The starting design is a 120-residue nanobody (VHH) paired with protoporphyrinogen oxidase from Acholeplasma, and it has no reliably defined position on that target. All structures here are modelled, so every effect on binding is a prediction rather than a measurement. Residues are numbered sequentially along each chain, not by an antibody scheme.

Target: MSHYFINDPNLKSQERVYHINFANQPFEFTTDKGVFSQDGLDFGSELLLKEVQIKPETKTLLDVGCGVGVLGIILKKLNPGLEVTMSDVNLRALSLAKKNAQKNQIDAKIIESNLYEHIDDKFDLIISNPPIRAGKKIIYTLYSDAIKHLNAGGELWIVVRKQQGAKSTIEFLKTRYDQVDVVARDKGFYIIKSKKN

Starting design: QVQLQESGGGSVQAGGSLRLSCVASGSISNIFFMDWYRQAPGKQRELVAGINSNGSTEYGDFVKGRFTISRDNAKNTVYLQMDSLKPEDTAVYYCAAEGDSPSGRFKEYWGHGTQVTVSS

Predicted structure:
């Protein structure tokens, strides 16, 4: 589960370590029980990782709302030539994302940004699994403003639950992007690819 | 419009087998998924099996292992092979599809259903 979180300075830190096996490789992540969900690799994020296509011409990726870095770190480790940027508004999450990048021996650019406020670059690929608690307005802004940060032919890849408005999300994306494809569905999770020409 | 036509339903003794077919026809822009659902009297409609255009499949927990979904993309046809049938499998089986209409809207399409009856 990607975590989009406003840090609460009154919460006590309770760091926890968990392990993920993905694509026959082990990964180790530190998270904070007092700030983030206790789930490891949630089903939606796992499905997104399985389905996202890193083409030979794909050079740059943004993981927006990266949380402790699970998506961006795994994709960088599996694709060493990819230039990965991870962003979040939550400073505690970014501190953990930096630690986790070092633990998993990957190099990534890590930026504090509320959505795209401090993102100046464009990317071939943007991925996100924002938490539903961020709210529909913020989540739809994340989807629509991504287009300003996509290179020509670039793609936004997201995961959405059917019961959390996947159909309305698909129709919204079709009003903003030139192509919208539903790439996969499993256990009520939809993987949706949106492309800028 | 996309039209879904089921066939292959009927009555069978417990332990028997049936093969359901569903043909999608009409103005089809892009079908992402084809599925089988079932509904027994007094129960909610539930997913039996689904298959995407790439062949990846999904099954309901209680039918896993006994049923197999397959797809012929050239014919826009989905099949459900049902083996080791139990009286609890008695239901109306519906074909469903998710995809784009010719106007580009994401839509769900439903067949009229076919009865499967499994006697003790």
């Amino acid at each position: 589960m990607s975590h989009y979180f406003i840090n609460d300075p009154n919460l006590k830190s309770q760091e926890r370590v968990y392990h993920i096996n993905f694509a026959n490789q082990p990964f180790e992540f530190t998270t904070d029980k007092g700030v983030f969900s206790q789930d490891g690799l949630d089903f939606g994020s796992e499905l997104l990782l399985k389905e996202v296509q890193i083409k030979p011409e794909t050079k740059t990726l943004l993981d927006v709302g990266c949380g402790v870095g699970v998506l961006g770190i795994i994709l960088k480790k599996l694709n060493p030539g990819l230039e990965v940027t991870m962003s979040d508004v939550n400073l505690r999450a970014l501190s953990l994302a930096k630690k986790n990048a070092q633990k998993n021996q990957i190099d990534a650019k890590i930026i504090e940004s509320n959505l795209y406020e401090h993102i100046d670059d464009k990317f071939d690929l943007i991925i996100s699994n924002p938490p539903i608690r961020a709210g529909k307005k913020i989540i739809y802004t994340l989807y629509s403003d991504a287009i300003k940060h996509l290179n020509a032919g670039g793609e936004l890849w997201i995961v959405v639950r059917k019961q959390q408005g996947a159909k309305s999300t698909i129709e919204f994306l079709k009003t903003r992007y030139d192509q919208v494809d539903v790439v996969a569905r499993d256990k009520g999770f939809y993987i949706i690819k949106s492309k800028k020409n | 419009q996309v039209q879904l036509q089921e066939s292959g339903g009927g009555s069978v003794q417990a332990g028997g087998s049936l093969r359901l077919s569903c043909v999608a026809s009409g103005s089809i822009s892009n079908i992402f998924f084809m599925d089988w659902y079932r509904q027994a009297p007094g129960k909610q409609r539930e997913l039996v099996a689904g298959i995407n255009s790439n062949g990846s499949t999904e099954y309901g927990d209680f039918v896993k292992g006994r049923f197999t979904i397959s797809r012929d993309n050239a014919k826009n046809t989905v099949y459900l092979q049902m083996d080791s049938l139990k009286p609890e499998d008695t239901a109306v089986y519906y074909c469903a599809a998710e995809g784009d209409s010719p106007s580009g809207r994401f839509k769900e399409y439903w067949g009229h259903g076919t009865q499967v009856t499994v006697s003790s």

## Candidate 1

The binder bearing phenylalanine 32 to arginine (CDR1) and arginine 105 to glycine (CDR3) is predicted to bind worse than the starting design. Neither settles convincingly on the target, so contacts cannot explain the difference. Both mutations are dropped.

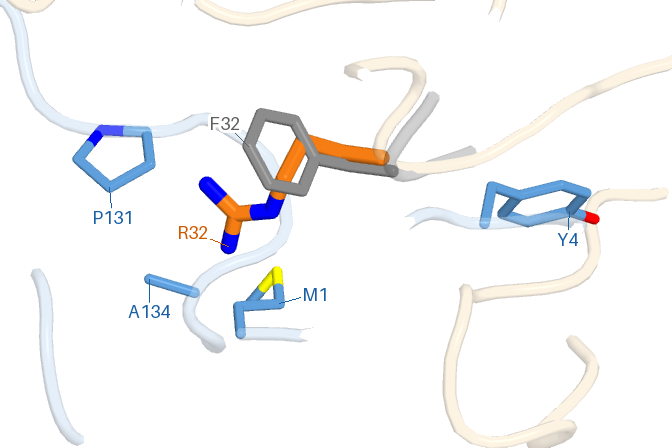
Phenylalanine 32 to arginine near target Met1, Tyr4, Pro131 and Ala134, with the old binder laid onto the new pose (old side chain gray, new orange, target residues blue). In every panel, a dashed line is a polar contact in that particular model; the text counts only contacts that most of the models share.

## Candidate 2

With serine 29 to tyrosine (CDR1) and aspartate 100 to leucine (CDR3), the modelled interface is likely far better than the starting one. A defined pose appears, with binder Leu100 against target Ile170 and Lys174, while binder Tyr29 has no lasting contact. Leucine plausibly suits this helical patch of nonpolar carbons better than aspartate, though neither mutation is tested alone. This becomes the working design.

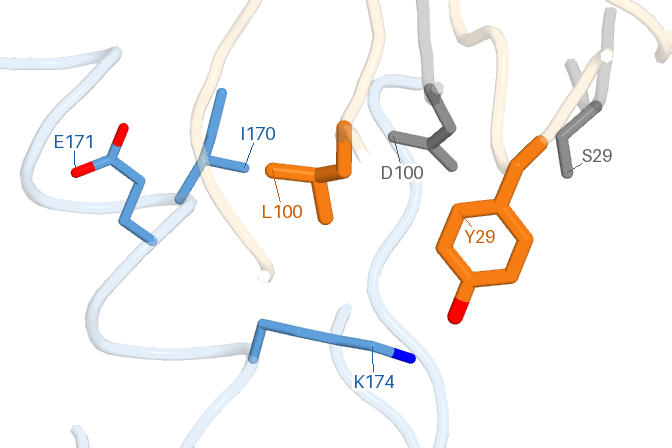
Aspartate 100 to leucine and serine 29 to tyrosine, with target Ile170, Glu171 and Lys174.

## Candidate 3

For glutamate 58 to glutamine (CDR2), the prediction is a roughly neutral change. Binder Glu58 packs and forms a salt bridge with target Arg185, but lies near the like-charged Asp186. Glutamine instead hydrogen-bonds to the Arg185 backbone, so lost attraction and relieved repulsion may cancel. Glu58 stays.

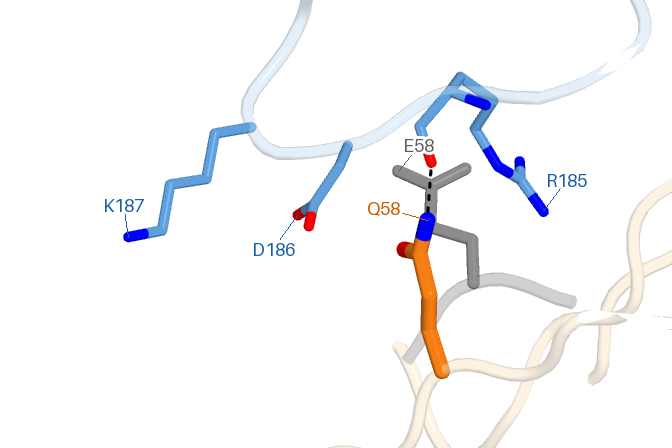
Glutamate 58 to glutamine, with target Arg185, Asp186 and Lys187.

## Candidate 4

Swapping in phenylalanine 33 to leucine, glutamate 58 to isoleucine and glutamate 98 to methionine is expected to leave a weaker binder. In the working design, Phe33 covers target Val182 through Arg185, and both glutamates pair with Arg185. Without that ring and those charges, the binder lands differently, with Leu33 against target Arg176 and Ile58 against target Lys148. The set is dropped.

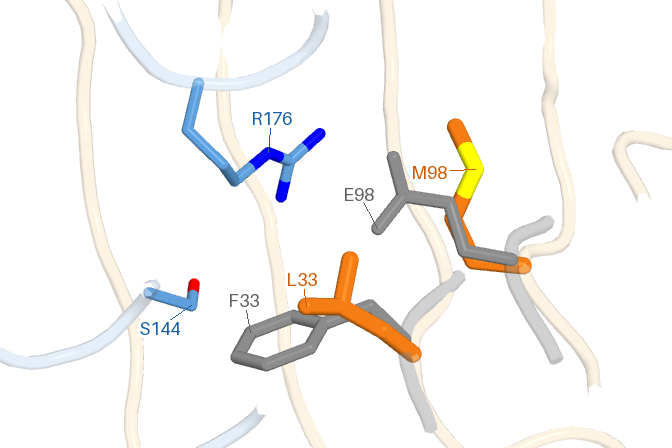
Phenylalanine 33 to leucine and glutamate 98 to methionine, with target Ser144 and Arg176 and the old binder laid onto the new pose.

## Candidate 5

The binder bearing leucine 100 to isoleucine and phenylalanine 106 to tyrosine, both in CDR3, is predicted to hold the target less well than the working design. Binder Ile100 reaches target Ile170 but no longer Lys174. Binder Tyr106 keeps phenylalanine's contacts with target Lys167, Ile170 and Glu171. Neither is kept.

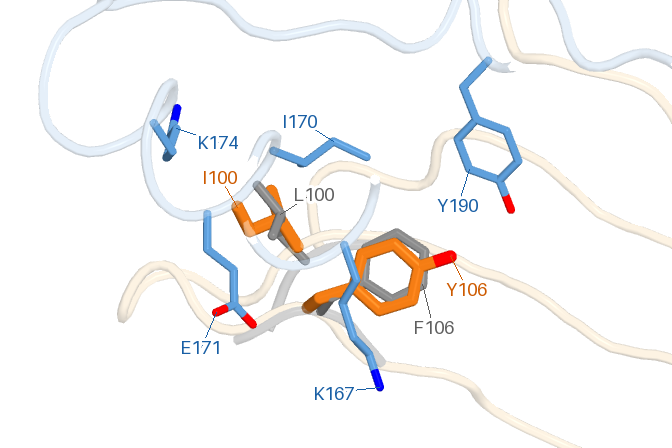
Phenylalanine 106 to tyrosine and leucine 100 to isoleucine, with target Lys167, Ile170, Glu171, Lys174 and Tyr190.

## Candidate 6

With arginine 105 to aspartate (CDR3), the computed interface is likely worse than that of the working design. Binder Arg105 only grazes target Glu171, but aspartate puts a negative charge beside it, suggesting repulsion. Binder Phe33 also loses contact with target Val183. Arg105 stays.

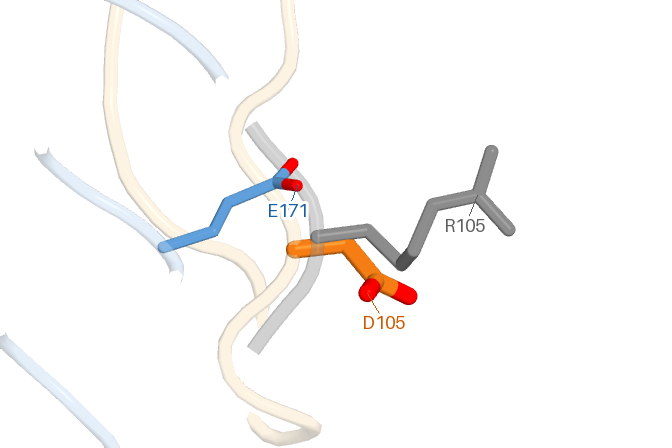
Arginine 105 to aspartate, with target Glu171.

## Candidate 7

For asparagine 52 to tyrosine (CDR2) and glutamate 108 to tyrosine (CDR3), the prediction is a large setback. Binder Asn52 hydrogen-bonds to the backbone of target Val182 and Val183, and binder Glu108 pairs with target Lys167. With bulky rings replacing both polar groups, no dependable pose remains. Either could be responsible, and both are dropped.

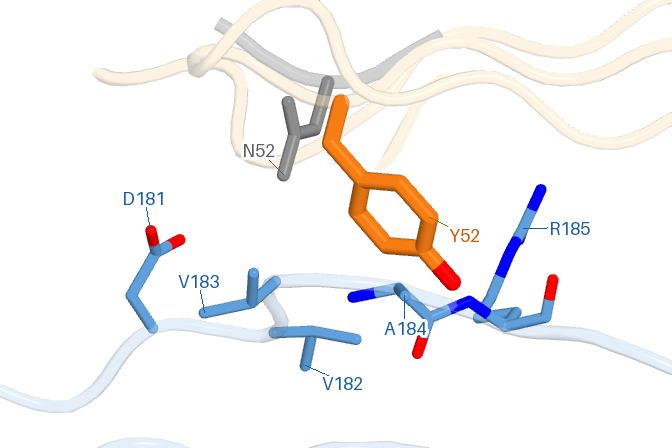
Asparagine 52 to tyrosine, laid onto the earlier pose, with target Asp181 through Arg185.

## Candidate 8

Swapping in phenylalanine 106 to tyrosine alone is expected to leave about as good a binder. The pose shifts, but the ring still rests on target Lys167, Ile170 and Glu171, and the backbone still hydrogen-bonds to Glu171. The hydroxyl seems tolerated, which points to isoleucine as the liability in candidate 5. Phe106 stays.

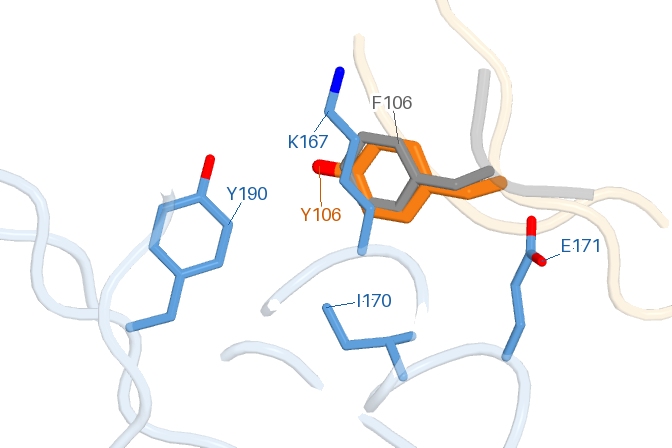
Phenylalanine 106 to tyrosine, with target Lys167, Ile170, Glu171 and Tyr190.

## Candidate 9

The binder bearing asparagine 54 to aspartate (CDR2) is predicted to attach less well than the working design. Binder Asn54 hydrogen-bonds to target Asp181, whereas aspartate loses that bond and sits near target Glu51. This acidic patch probably repels another acid, and the mutation is dropped.

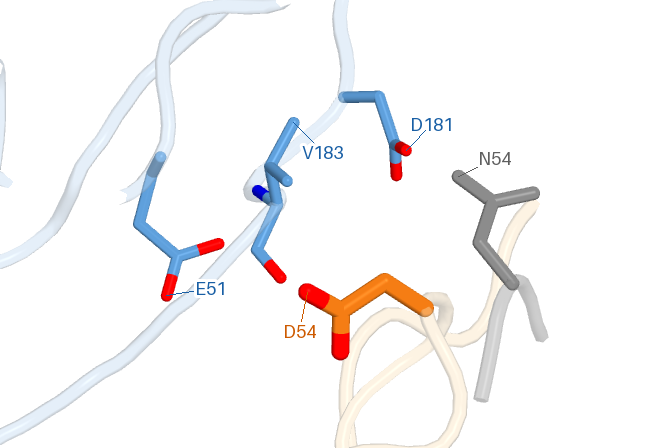
Asparagine 54 to aspartate, with target Glu51, Asp181 and Val183.

## Candidate 10

With phenylalanine 33 to methionine, glutamate 58 to glycine and glutamate 108 to valine, the modelled interface is likely far worse than that of the working design. The binder gives up its ring on the target strand and salt bridges to target Arg185 and Lys167, and its placement becomes uncertain. These losses cannot be separated, and the set is dropped.

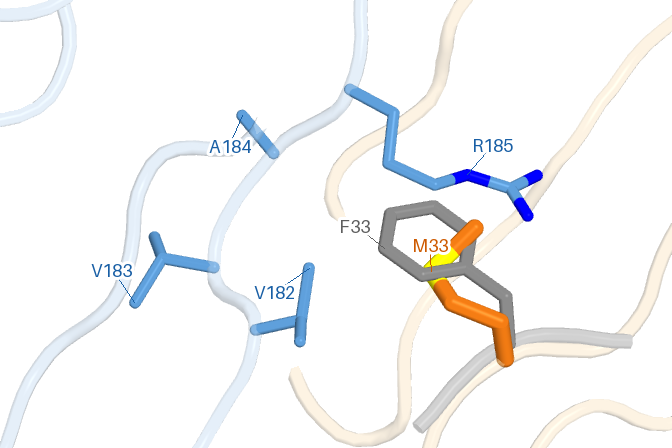
Phenylalanine 33 to methionine, laid onto the earlier pose, with target Val182 through Arg185.

## Candidate 11

For asparagine 52 to arginine, asparagine 54 to arginine and glutamate 58 to aspartate, the prediction is a setback. Binder Arg52 pairs with target Glu51, and binder Arg54 hydrogen-bonds to target Gln53. However, the asparagines' hydrogen bonds to the target strand disappear, and the shorter Asp58 scarcely reaches target Arg185. The losses apparently outweigh the gains, and none is kept.

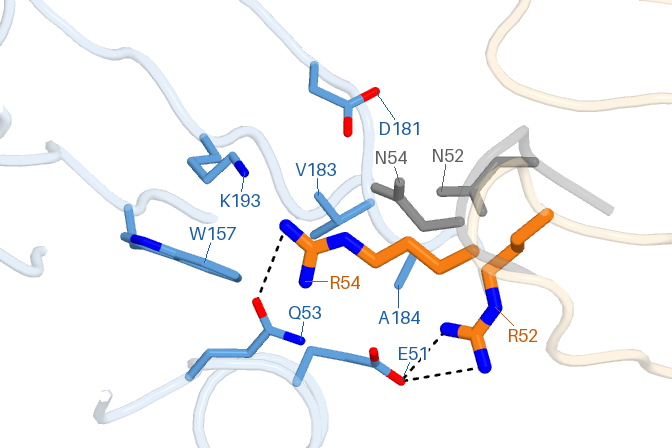
Asparagines 52 and 54 to arginine, with target residues including Glu51, Gln53, Asp181, Val183 and Ala184.

## Candidate 12

Swapping in asparagine 52 to aspartate, asparagine 54 to valine and serine 56 to valine is expected to leave a much weaker binder. No convincing pose survives. Binder Ser56 only brushes target Val183, so the likelier cause is losing the two amides that hydrogen-bond to target Asp181 through Val183. The working design stands.

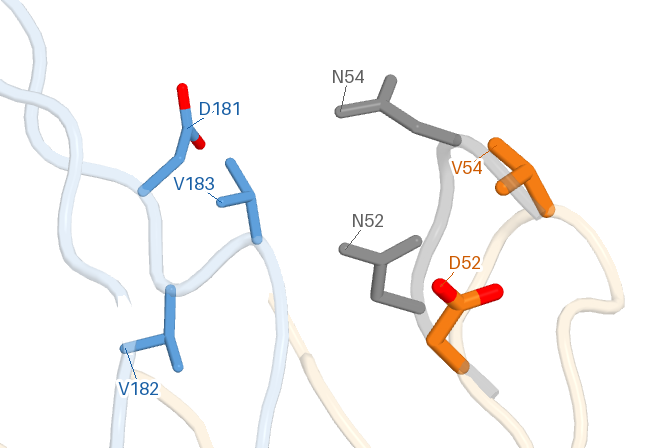
Asparagine 52 to aspartate and asparagine 54 to valine, with target Asp181, Val182 and Val183.

## Candidate 13

The binder bearing asparagine 30 to lysine, serine 53 to arginine and asparagine 54 to arginine is predicted to bind better than the working design. Binder positions 30 and 53, previously almost idle, both form salt bridges with target Asp181. Binder Arg54 trades asparagine's bond to Asp181 for a salt bridge with target Glu51 and packing against Gln53.

Positive charge appears to suit this patch, here with binder Asn52 and Glu58 intact, unlike in candidate 11. All three mutations are carried forward, with the credit shared.

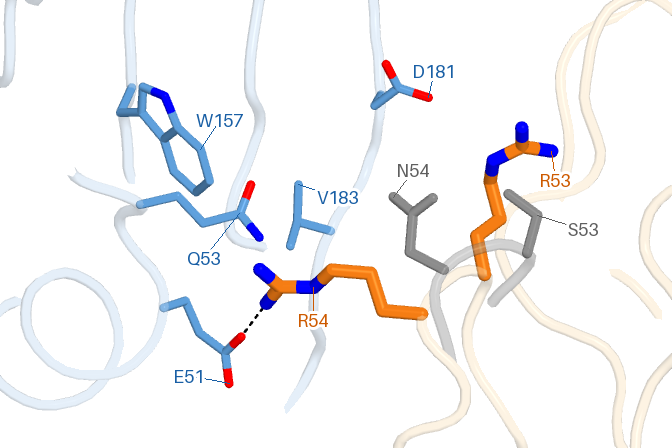
Asparagine 54 and serine 53 to arginine, with target Glu51, Gln53, Trp157, Asp181 and Val183.

## Candidate 14

With phenylalanine 32 to lysine and phenylalanine 33 to threonine, the computed interface is likely far worse than that of the working design. Together the binder's two rings cover target Val180 through Arg185. Polar replacements presumably cannot bury this valine-rich stretch, and the pose is no longer well defined. Both phenylalanines stay.

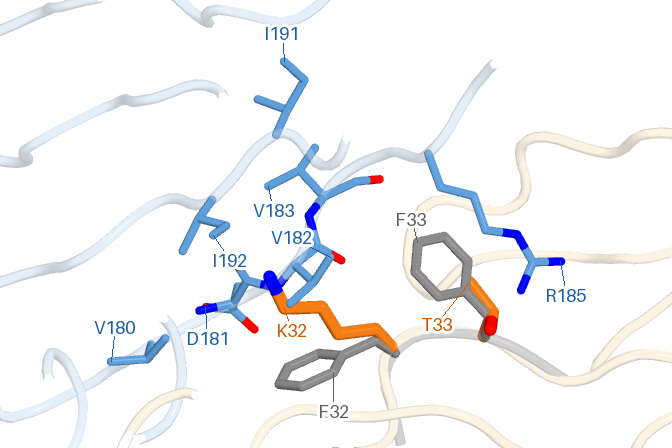
Phenylalanine 33 to threonine and phenylalanine 32 to lysine, laid onto the earlier pose, with target residues including Val180 through Val183 and Arg185.

## Candidate 15

For proline 102 to leucine (CDR3), the prediction is a large improvement. Neither residue touches the target consistently, so direct contact does not explain it. Elsewhere, binder Tyr29 gains a hydrogen bond to the backbone of target Val180, and binder Arg54 gains one to target Gln53. Removing proline's constraint may let the loop settle differently. Leu102 joins the working design.

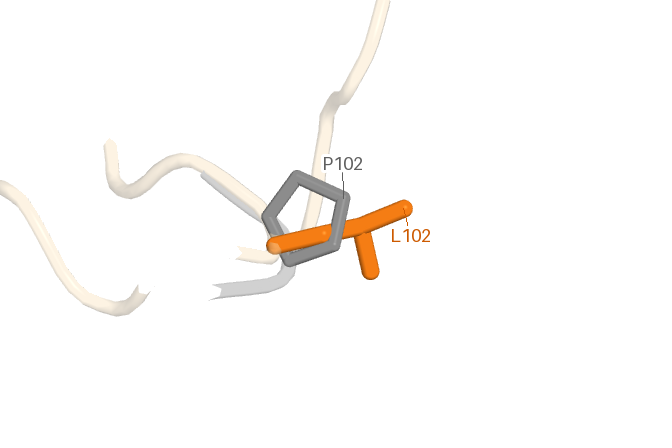
Proline 102 to leucine, with no target residue near enough to draw.

## Candidate 16

Swapping in leucine 100 to isoleucine, glycine 104 to leucine and arginine 105 to lysine is expected to leave a weaker binder. Binder Ile100 again loses target Lys174, although binder Leu104 now rests against it. Lys105, like arginine, only skims target Glu171, and binder Glu98 stops packing against target Tyr190. The result echoes candidate 5 without isolating isoleucine, and the set is dropped.

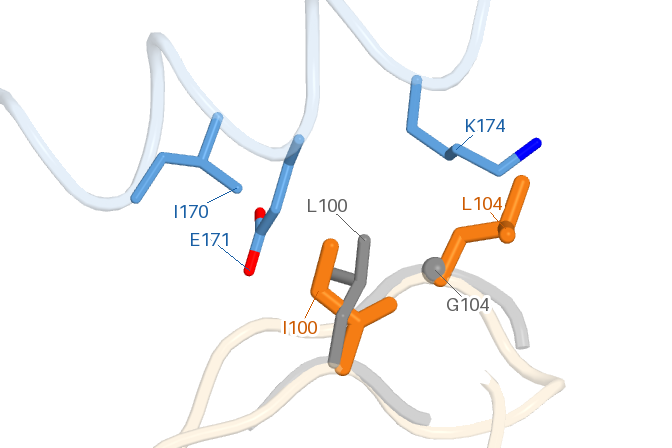
Leucine 100 to isoleucine and glycine 104 to leucine, with target Ile170, Glu171 and Lys174.

## The final design and what the target favors

Candidate 15 is the best overall, with a confidently modelled interface and far better predicted binding than the start. It carries Tyr29, Lys30, Arg53, Arg54, Leu100 and Leu102.

Final design: QVQLQESGGGSVQAGGSLRLSCVASGSIYKIFFMDWYRQAPGKQRELVAGINRRGSTEYGDFVKGRFTISRDNAKNTVYLQMDSLKPEDTAVYYCAAEGLSLSGRFKEYWGHGTQVTVSS

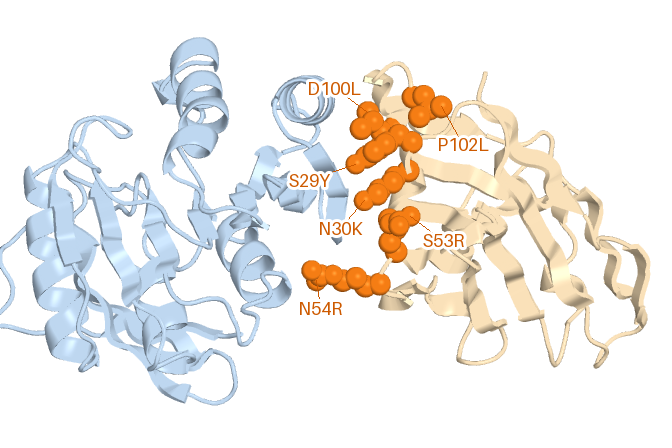
The final complex, with the target pale blue, the binder pale orange and side chains that differ from the start as orange spheres.

The predictions favor a binder that covers both a target strand and a nearby helix. On the strand, Val180 through Arg185, they favor aromatic Phe32 and Phe33, with the small amide of Asn52 bonding to the target backbone. On the helix around target Ile170, they favor leucine at binder position 100 and phenylalanine or tyrosine at 106. Binder Tyr29 links the two surfaces, and leucine is preferred to proline at 102 despite making no steady contact.

Around this core, the models favor complementary charges. Binder Lys30 and Arg54 meet target Asp181 and Glu51, while Arg53's salt bridge is not evident in the final model. Binder Asp35, Glu58 and Glu98 meet target Arg185, with Glu98 also reaching Lys162 and Tyr190, and glutamine is tolerated at 58.

The predictions argue against aspartate at binder positions 54 and 105 and probably isoleucine at 100. They also disfavor replacing Phe33 or Asn52, although those positions are only changed alongside others.